# Side-chain swaps in an antibody Fv against a phage protein

The surface that the antibody Fv covered on its target, a phage protein, brought together strands near the N-terminus, neighboring loops with basic and small hydrophobic residues, and a helix face that was part hydrophobic, part acidic. All structures and binding outcomes described here were computed, and none came from an experiment.

Target sequence: MAREIKSFNMFGVHYTSRQFSAVDGLSMMSEIQSVPPEELLKGTDVLAHPEDHPEGIWLPLTAANINLYVVDRAKVIAPVQVLALLSEVVTDWNFGFLKDWTGVKIPSRFVEDIKSVKTAHSPSVVASLVANGSASMRELEEYYSTQDAFKMIDIMTAKSVNEALASEASHNRIKKG

Starting Fv: VH: EVQLVQSGAEVKKPGASVKVSCKASGYTFTDGSIYWVRQAPGQGLEWIGEIFSEDGLANFNEKFKSRATLTVDTSTSTAYLELSSLRSEDTAVYYCARGSYFDYWGQGTLVTVSS VL: DIQMTQSPSSLSASVGDRVTITCKASQNVFSALAWFQQKPGKAPKGLIYSASNLASGVPSRFSGSGSGTDFTLTISSLQPEDFATYYCQQYFDYPWTFGQGTKVEIK

This is the structural model for those sequences.
């Protein structure tokens, strides 16, 4: 587990994108459609070829660099459409796993006993992982991705389900029944 | 009107090289790219690579990267594909096409590789 | 590499029929999809780019739809000149890849 980097080419332009930290990604999830492009793309760099660097230079996607370098090199697609597509790529890279995420299944007979502390905010996920000892706050801020945090929740949940099943099996043997 | 005119058919022996030209007219050649596709007899289309006319930067299908060279000559508005170390399975029609809007293709160049 | 799969591989149709060809990408290509027509012995001809935009000079009976992984080319009323092989192509990421083709034949 770690924040991964991927490389891709889009419309003749080369990019790299690092996954958001678990903390950053969890804070964005509820309001992803209102996140400005420069915030969404803060982990994404572009390979640019300005006149003083014809060999190429990696640049962060500041608002200025978005305007200059987030383009279709074949000039088929307007820059605003390229930016929208790049935003979709980065969103899918960080949060696409959620579309098919079902998590560890909890047998209905154990649901009330296994429920973790709930809040309406991403901090409850972060708090639960830290309190359980699954990760430190610094690791969730700097090292683990949002997807890593969801994997840790599944591991924590699976442990709780296995303990409940073991306790149930022990009672059944005593009861002989 | 946009036109892409390719060089004539070639017959080559295995191990040789071929260089196919693609002369563009009817648009600003330095705007956009030229890409290359081949089609073996009775087969589908296979992308070879793309070159941007403005700066000569090229991108390749990894399958061809060690053997293919793409170049442009802006003074003649001409793109070139060179394929080296030819094999019999390189027998195909080679097309150039304009990367803007994917609308215009050259007429094709048959390259036959036989011993 | 992003694989493109067309359905059907061939079909028979009569003049005036509505023809539908589908193309599936192995991963999200968003709207970066083109359609081409090719007649025997001829170069391909661009029909549609950006999934739904008609190329210059293409008759309005051709239309494209879809985004993401599932795309459709429709010919609303097949004409004699439309009997050809049709290809989809993604151009989202390198290498650019084509579907295997769909041959439209006279019934």
């Amino acid at each position: 587990m770690a924040r991964e980097i991927k490389s891709f080419n889009m419309f003749g332009v080369h990019y790299t994108s690092r996954q958001f930290s678990a903390v950053d990604g969890l804070s964005m999830m509820s309001e992803i459609q209102s996140v400005p492009p420069e915030e969404l793309l803060k982990g994404t760099d572009v390979l640019a070829h300005p006149e003083d660097h014809p060999e190429g230079i990696w640049l962060p996607l500041t608002a200025a660099n978005i305007n200059l370098y987030v383009v279709d090199r074949a000039k088929v697609i307007a820059p605003v459409q390229v930016l929208a597509l790049l935003s979709e790529v980065v969103t899918d890279w960080n949060f696409g796993f959620l579309k098919d995420w079902t998590g560890v299944k909890i047998p209905s007979r154990f649901v009330e006993d296994i429920k973790s502390v709930k809040t309406a905010h991403s901090p409850s996920v972060v708090a639960s992982l830290v309190a359980n000892g699954s990760a430190s706050m610094r690791e969730l801020e700097e090292y683990y991705s949002t997807q890593d945090a969801f994997k840790m929740i599944d591991i924590m949940t699976a442990k709780s389900v296995n303990e409940a099943l073991a306790s149930e099996a022990s009672h059944n043997r005593i009861k002989k029944g | 009107e946009v036109q892409l005119v390719q060089s004539g058919a070639e017959v080559k022996k295995p191990g040789a090289s071929v260089k196919v030209s693609c002369k563009a007219s009817g648009y600003t050649f330095t705007d956009g790219s030229i890409y290359w596709v081949r089609q073996a007899p009775g087969q589908g289309l296979e992308w070879i690579g793309e070159i941007f006319s403005e700066d000569g930067l090229a991108n390749f299908n990894e399958k061809f990267k060690s053997r293919a060279t793409l170049t442009v000559d802006t003074s003649t508005s001409t793109a070139y594909l060179e394929l080296s170390s030819l094999r019999s399975e390189d027998t195909a029609v080679y097309y150039c096409a304009r990367g803007s809007y994917f609308d215009y293709w050259g007429q094709g160049t048959l390259v036959t590789v036989s011993s | 590499d992003i694989q493109m799969t067309q359905s059907p591989s061939s079909l028979s149709a009569s003049v005036g029929d509505r023809v539908t060809i589908t193309c599936k990408a192995s991963q999200n290509v968003f709207s970066a999809l083109a359609w081409f027509q090719q007649k025997p012995g001829k170069a391909p001809k661009g029909l549609i780019y950006s999934a739904s935009n008609l190329a210059s000079g293409v008759p309005s009976r051709f239309s494209g739809s879809g985004s993401g992984t599932d795309f459709t080319l429709t010919i609303s009323s097949l004409q004699p000149e439309d009997f050809a092989t049709y290809y989809c192509q993604q151009y989202f990421d390198y290498p650019w890849t084509f579907g295997q083709g769909t041959k439209v034949e006279i019934k």

Numbering is sequential along each chain and follows no antibody scheme. Binder residues are marked VH or VL, and all others belong to the target. Each candidate was made from, and compared with, the parent sequence, meaning the best design up to that point.

1. The first candidate combined VH G99D with VL F30L. VH Gly99, in CDR-H3, had only grazed target Ala74, while VL Phe30, in CDR-L1, had rested on helix residues Leu85, Glu88 and Val89. As long as both swaps were included, the binder was predicted to fall far short of the parent sequence. No reliable binding pose emerged. Burying a charge or shrinking the helix contact may have been costly, but the two effects could not be separated.

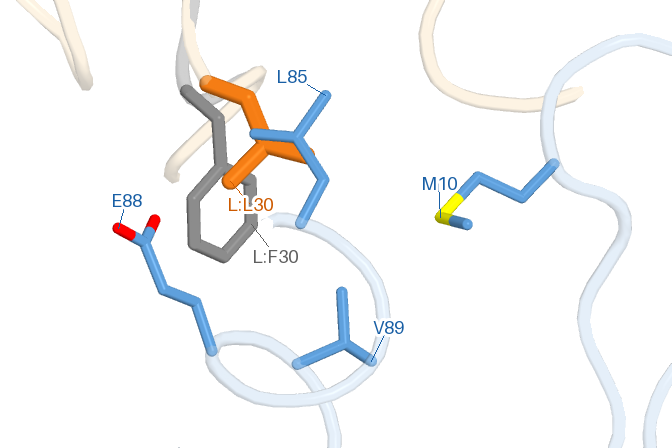
VL F30L laid onto the parent's pose, with the old side chain in gray, the new one in orange, and target Met10, Leu85, Glu88 and Val89 in blue. The close-ups each come from a single predicted structure, whose polar contacts are dashed; the text counts only contacts that most of the models share.

2. VL F30L was next paired with VL Y49G, changing the same helix contact and a framework tyrosine that had leaned on target Val76. The pair was worth a look, because it severely impaired predicted binding relative to the parent sequence. The Fv could not be placed with confidence. Removing both aromatic rings plausibly sacrificed too much hydrophobic contact, although neither swap could be blamed individually.

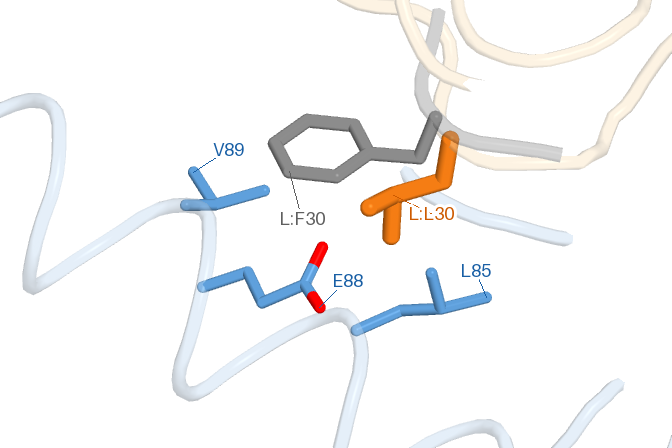
VL F30L laid onto the parent's pose beside target Leu85, Glu88 and Val89.

3. VL F30R put a long, positively charged side chain where the ring had covered target Leu85, Glu88 and Val89. Relative to the parent sequence, this candidate was predicted to bind better, and it became the new parent. VL Arg30 still lay against Leu85 and Glu88 and added a salt bridge to the latter. Arginine probably suited this mixed surface by offering both a hydrocarbon stem and a charged tip. Elsewhere, VL CDR-L3 gained contacts with target Asn9, Phe11 and Gly12, while VH Asp31 lost its salt bridge to Lys75.

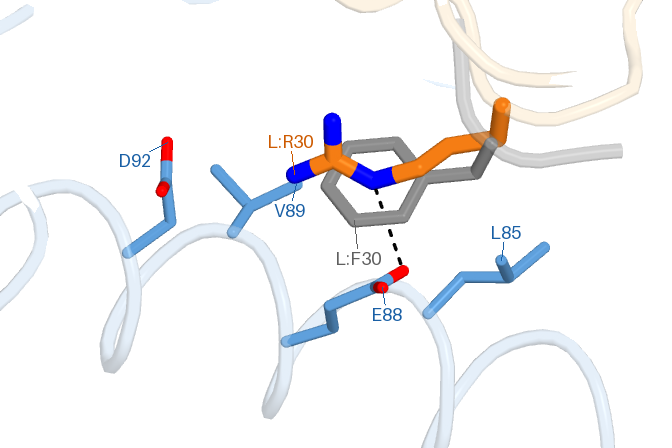
VL F30R with target Leu85, Glu88, Val89 and Asp92.

4. VH G99Y placed a large ring at a glycine that now had no consistent target contact. It seemed from the prediction that this variant bound far less strongly than the parent sequence. No dependable pose was found, so contacts could not explain the loss. In this sequence context, the loop may have accommodated the extra bulk poorly.

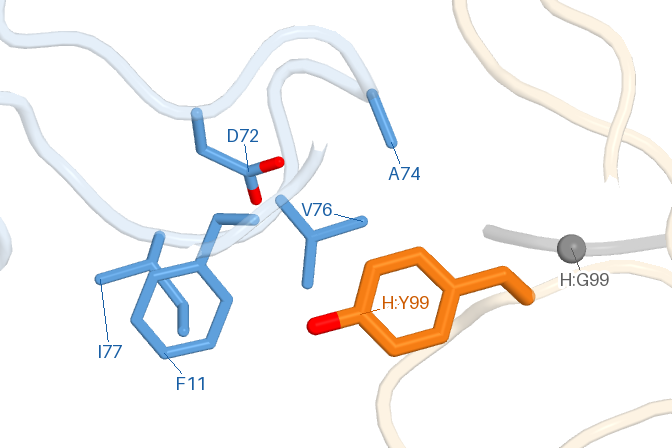
VH G99Y with target Phe11, Asp72, Ala74, Val76 and Ile77.

5. VH D55W replaced the CDR-H2 aspartate that had formed a salt bridge with target Arg73. Modeling suggested that, upon this swap, the binder lost much of the parent's affinity. Its placement became uncertain. A likely cause was that a bulky, neutral tryptophan could not replace the charge pairing.

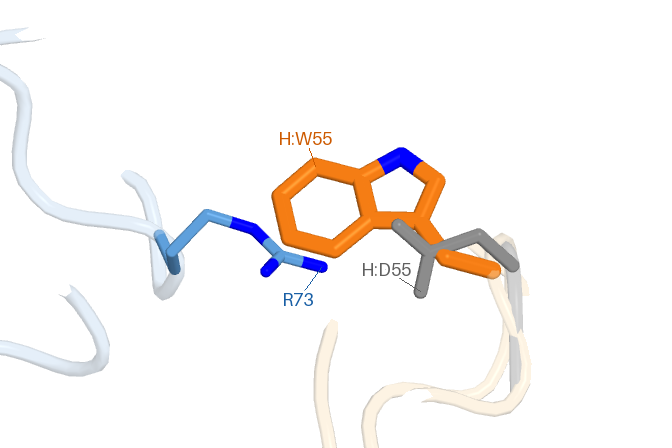
VH D55W laid onto the parent's pose beside target Arg73.

6. VH G99Y was then combined with VL A32L. The glycine had lacked a steady partner, and the CDR-L1 alanine had touched target Phe11. The predicted binding outcome, with the parent sequence as the point of comparison, was a gain, and both swaps were carried forward. VH Tyr99 settled against Ala74 and Val76, while VL Leu32 reached Phe11 and Leu85, although VL CDR-L3 gave up contacts with Phe11 and Asn9. Because the tyrosine alone had fared badly, its effect evidently depended on the leucine, perhaps through a small shift in how the Fv sat. The leucine was never tested alone.

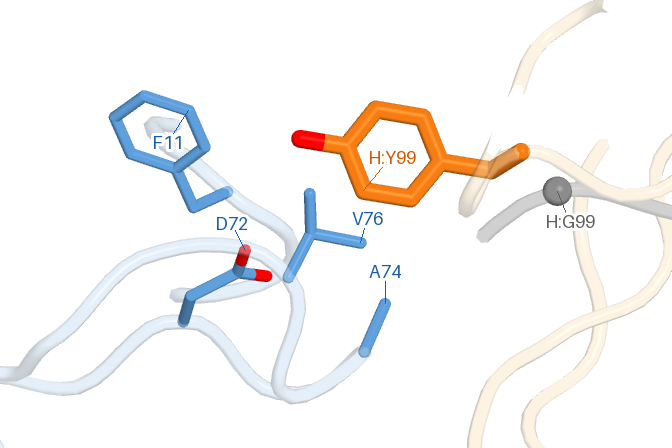
VH G99Y with target Phe11, Asp72, Ala74 and Val76.

7. VH L57F enlarged a CDR-H2 leucine that had rested against target His49. With this swap included, the binder was expected to underperform the parent sequence by a wide margin. The phenylalanine met Gly12 and His14 instead. The VH Glu54 salt bridge to Lys75, the VH Asn59 hydrogen bond to His14 and the VL Asp93 contact with Phe8 all disappeared, suggesting that making room for the ring disturbed other interactions.

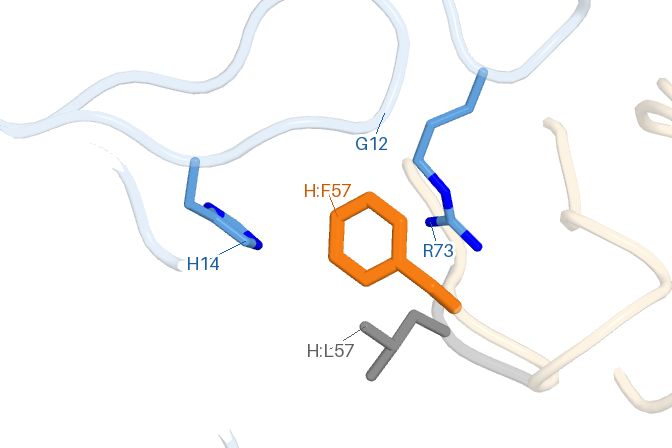
VH L57F with target Gly12, His14 and Arg73, the parent laid onto the candidate's pose.

8. VH Y99L exchanged the ring lying on target Ala74 and Val76 for a smaller, branched side chain. This swap merited a look, because it sharply weakened computed binding compared with the parent sequence. Leucine kept Ala74 but missed Val76, so hydrophobic character was probably insufficient without the tyrosine's reach.

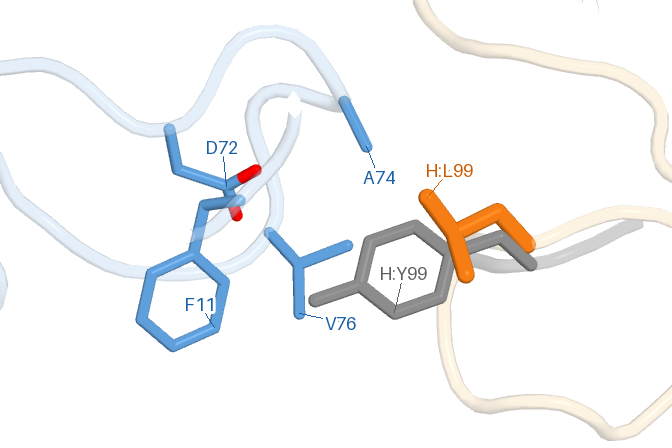
VH Y99L with target Phe11, Asp72, Ala74 and Val76.

9. VH S33F altered a small CDR-H1 residue that had just brushed target Ala74. Relative to the parent sequence, the candidate was predicted to bind far worse. It yielded no trustworthy pose. The serine may have occupied a space too tight for a ring, since light contact does not necessarily mean spare room.

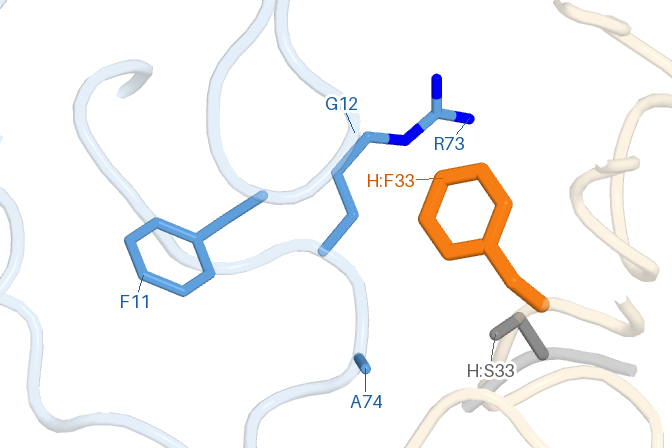
VH S33F with target Phe11, Gly12, Arg73 and Ala74.

10. VH F52E introduced an acid in place of the CDR-H2 ring that had covered target Gly12, Arg73 and Ala74. The modeled variant seemed to bind much less strongly than the parent sequence, and its position on the target was unresolved. Despite the positive charge of Arg73, this spot apparently needed a broad nonpolar face more than another carboxylate.

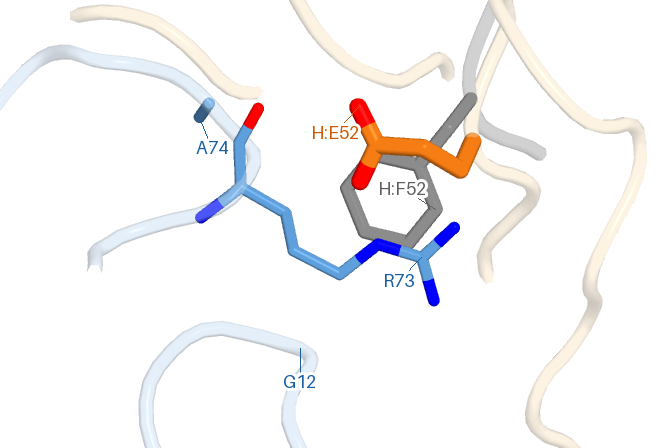
VH F52E with target Gly12, Arg73 and Ala74.

11. VH G32N came together with VL F92L. The CDR-H1 glycine had skimmed target Ala74, and the CDR-L3 phenylalanine had spanned Met10 and Val89. Modeling suggested that, upon these swaps, the binder lost affinity relative to the parent sequence. VH Asn32 made only glancing contact with Ala74 and Val76, VL Leu92 held Met10 alone, and VL Arg30 also lost a contact it had by then made with Val89. Uncovering that valine may have mattered, though the asparagine could have contributed too.

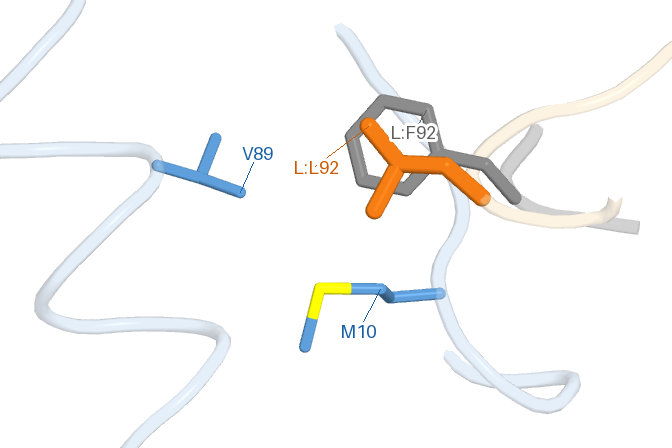
VL F92L with target Met10 and Val89.

12. VH Y101E changed a CDR-H3 tyrosine that had touched target Val76 at the start but had no stable contact in the current parent. The computed binding outcome, set against the parent sequence, was a gain, and the swap was kept. VH Glu101 merely grazed Val76, so direct contacts did not explain the improvement.

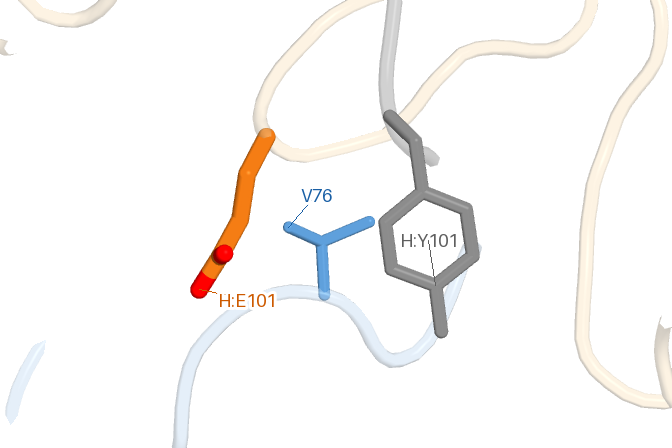
VH Y101E with target Val76.

13. VH L57F was applied to this updated parent, in which the leucine still lay against target His49. As long as the swap was present, the binder was predicted to trail far behind the parent sequence. The ring now met His14 and Arg73. VH Asn59 switched its hydrogen bond from His14 to Asn9 and VL Leu32 picked up Leu85, but the salt bridges from VH Glu54 to Lys75 and from VL Arg30 to Asp92 broke. Once again, the ring appeared to unsettle polar contacts.

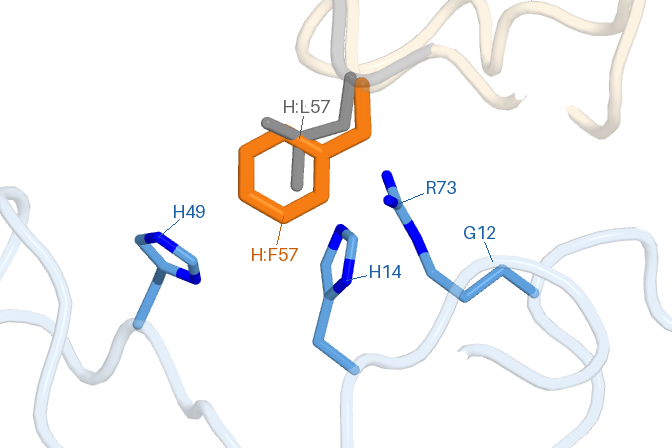
VH L57F with target Gly12, His14, His49 and Arg73, the parent laid onto the candidate's pose.

14. VH L57I replaced the same leucine, beside target His49, with its isomer. The swap was worth a look, because it left predicted binding about where it was, and the parent sequence was retained. Isoleucine preserved the His49 contact, while VH Glu101 settled onto Val76 and VL Asp93 lost a hydrogen bond to Asn9. The position seemed to tolerate different branching at the same size.

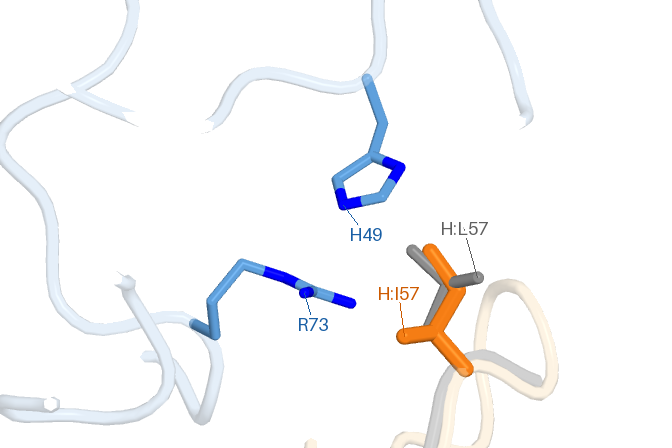
VH L57I with target His49 and Arg73.

The best design overall was candidate 12, carrying VH G99Y, VH Y101E, VL F30R and VL A32L. It was predicted to bind far better than the starting Fv, and its interface was modeled with confidence.

Final Fv: VH: EVQLVQSGAEVKKPGASVKVSCKASGYTFTDGSIYWVRQAPGQGLEWIGEIFSEDGLANFNEKFKSRATLTVDTSTSTAYLELSSLRSEDTAVYYCARYSEFDYWGQGTLVTVSS VL: DIQMTQSPSSLSASVGDRVTITCKASQNVRSLLAWFQQKPGKAPKGLIYSASNLASGVPSRFSGSGSGTDFTLTISSLQPEDFATYYCQQYFDYPWTFGQGTKVEIK

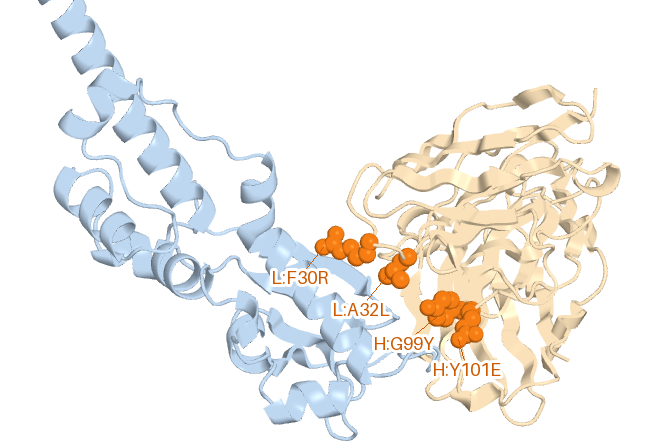
The whole final complex, with the target in pale blue, the binder in pale orange and the side chains that differ from the start as orange spheres.

Along the target's helix, the predictions favored a long, positive side chain at VL 30, where arginine covered Leu85 and Val89 and paired with Glu88 and Asp92. Over Ala74, Val76 and Phe11, they favored tyrosine at VH 99 together with leucine at VL 32. They also preferred an aromatic ring at VH 52, an acid at VH 55 facing Arg73, leucine or isoleucine at VH 57 against His49 and, for unclear reasons, glutamate over tyrosine at VH 101.

The final model was further supported by VH Asp31 and VH Glu54 at Lys75, VH Asn59 at His14, VL Phe92 across Met10 and Val89, and VL Asp93 and VL Tyr94 at Asn9, although none of these was tested alone. The predictions argued against large rings at VH 33, 55 and 57, an acid at VH 52, leucine at VH 99, and tyrosine at VH 99 without VL Leu32. Trimming the aromatic residues at VL 30, 49 or 92 also fared poorly, though this was tested only in paired swaps.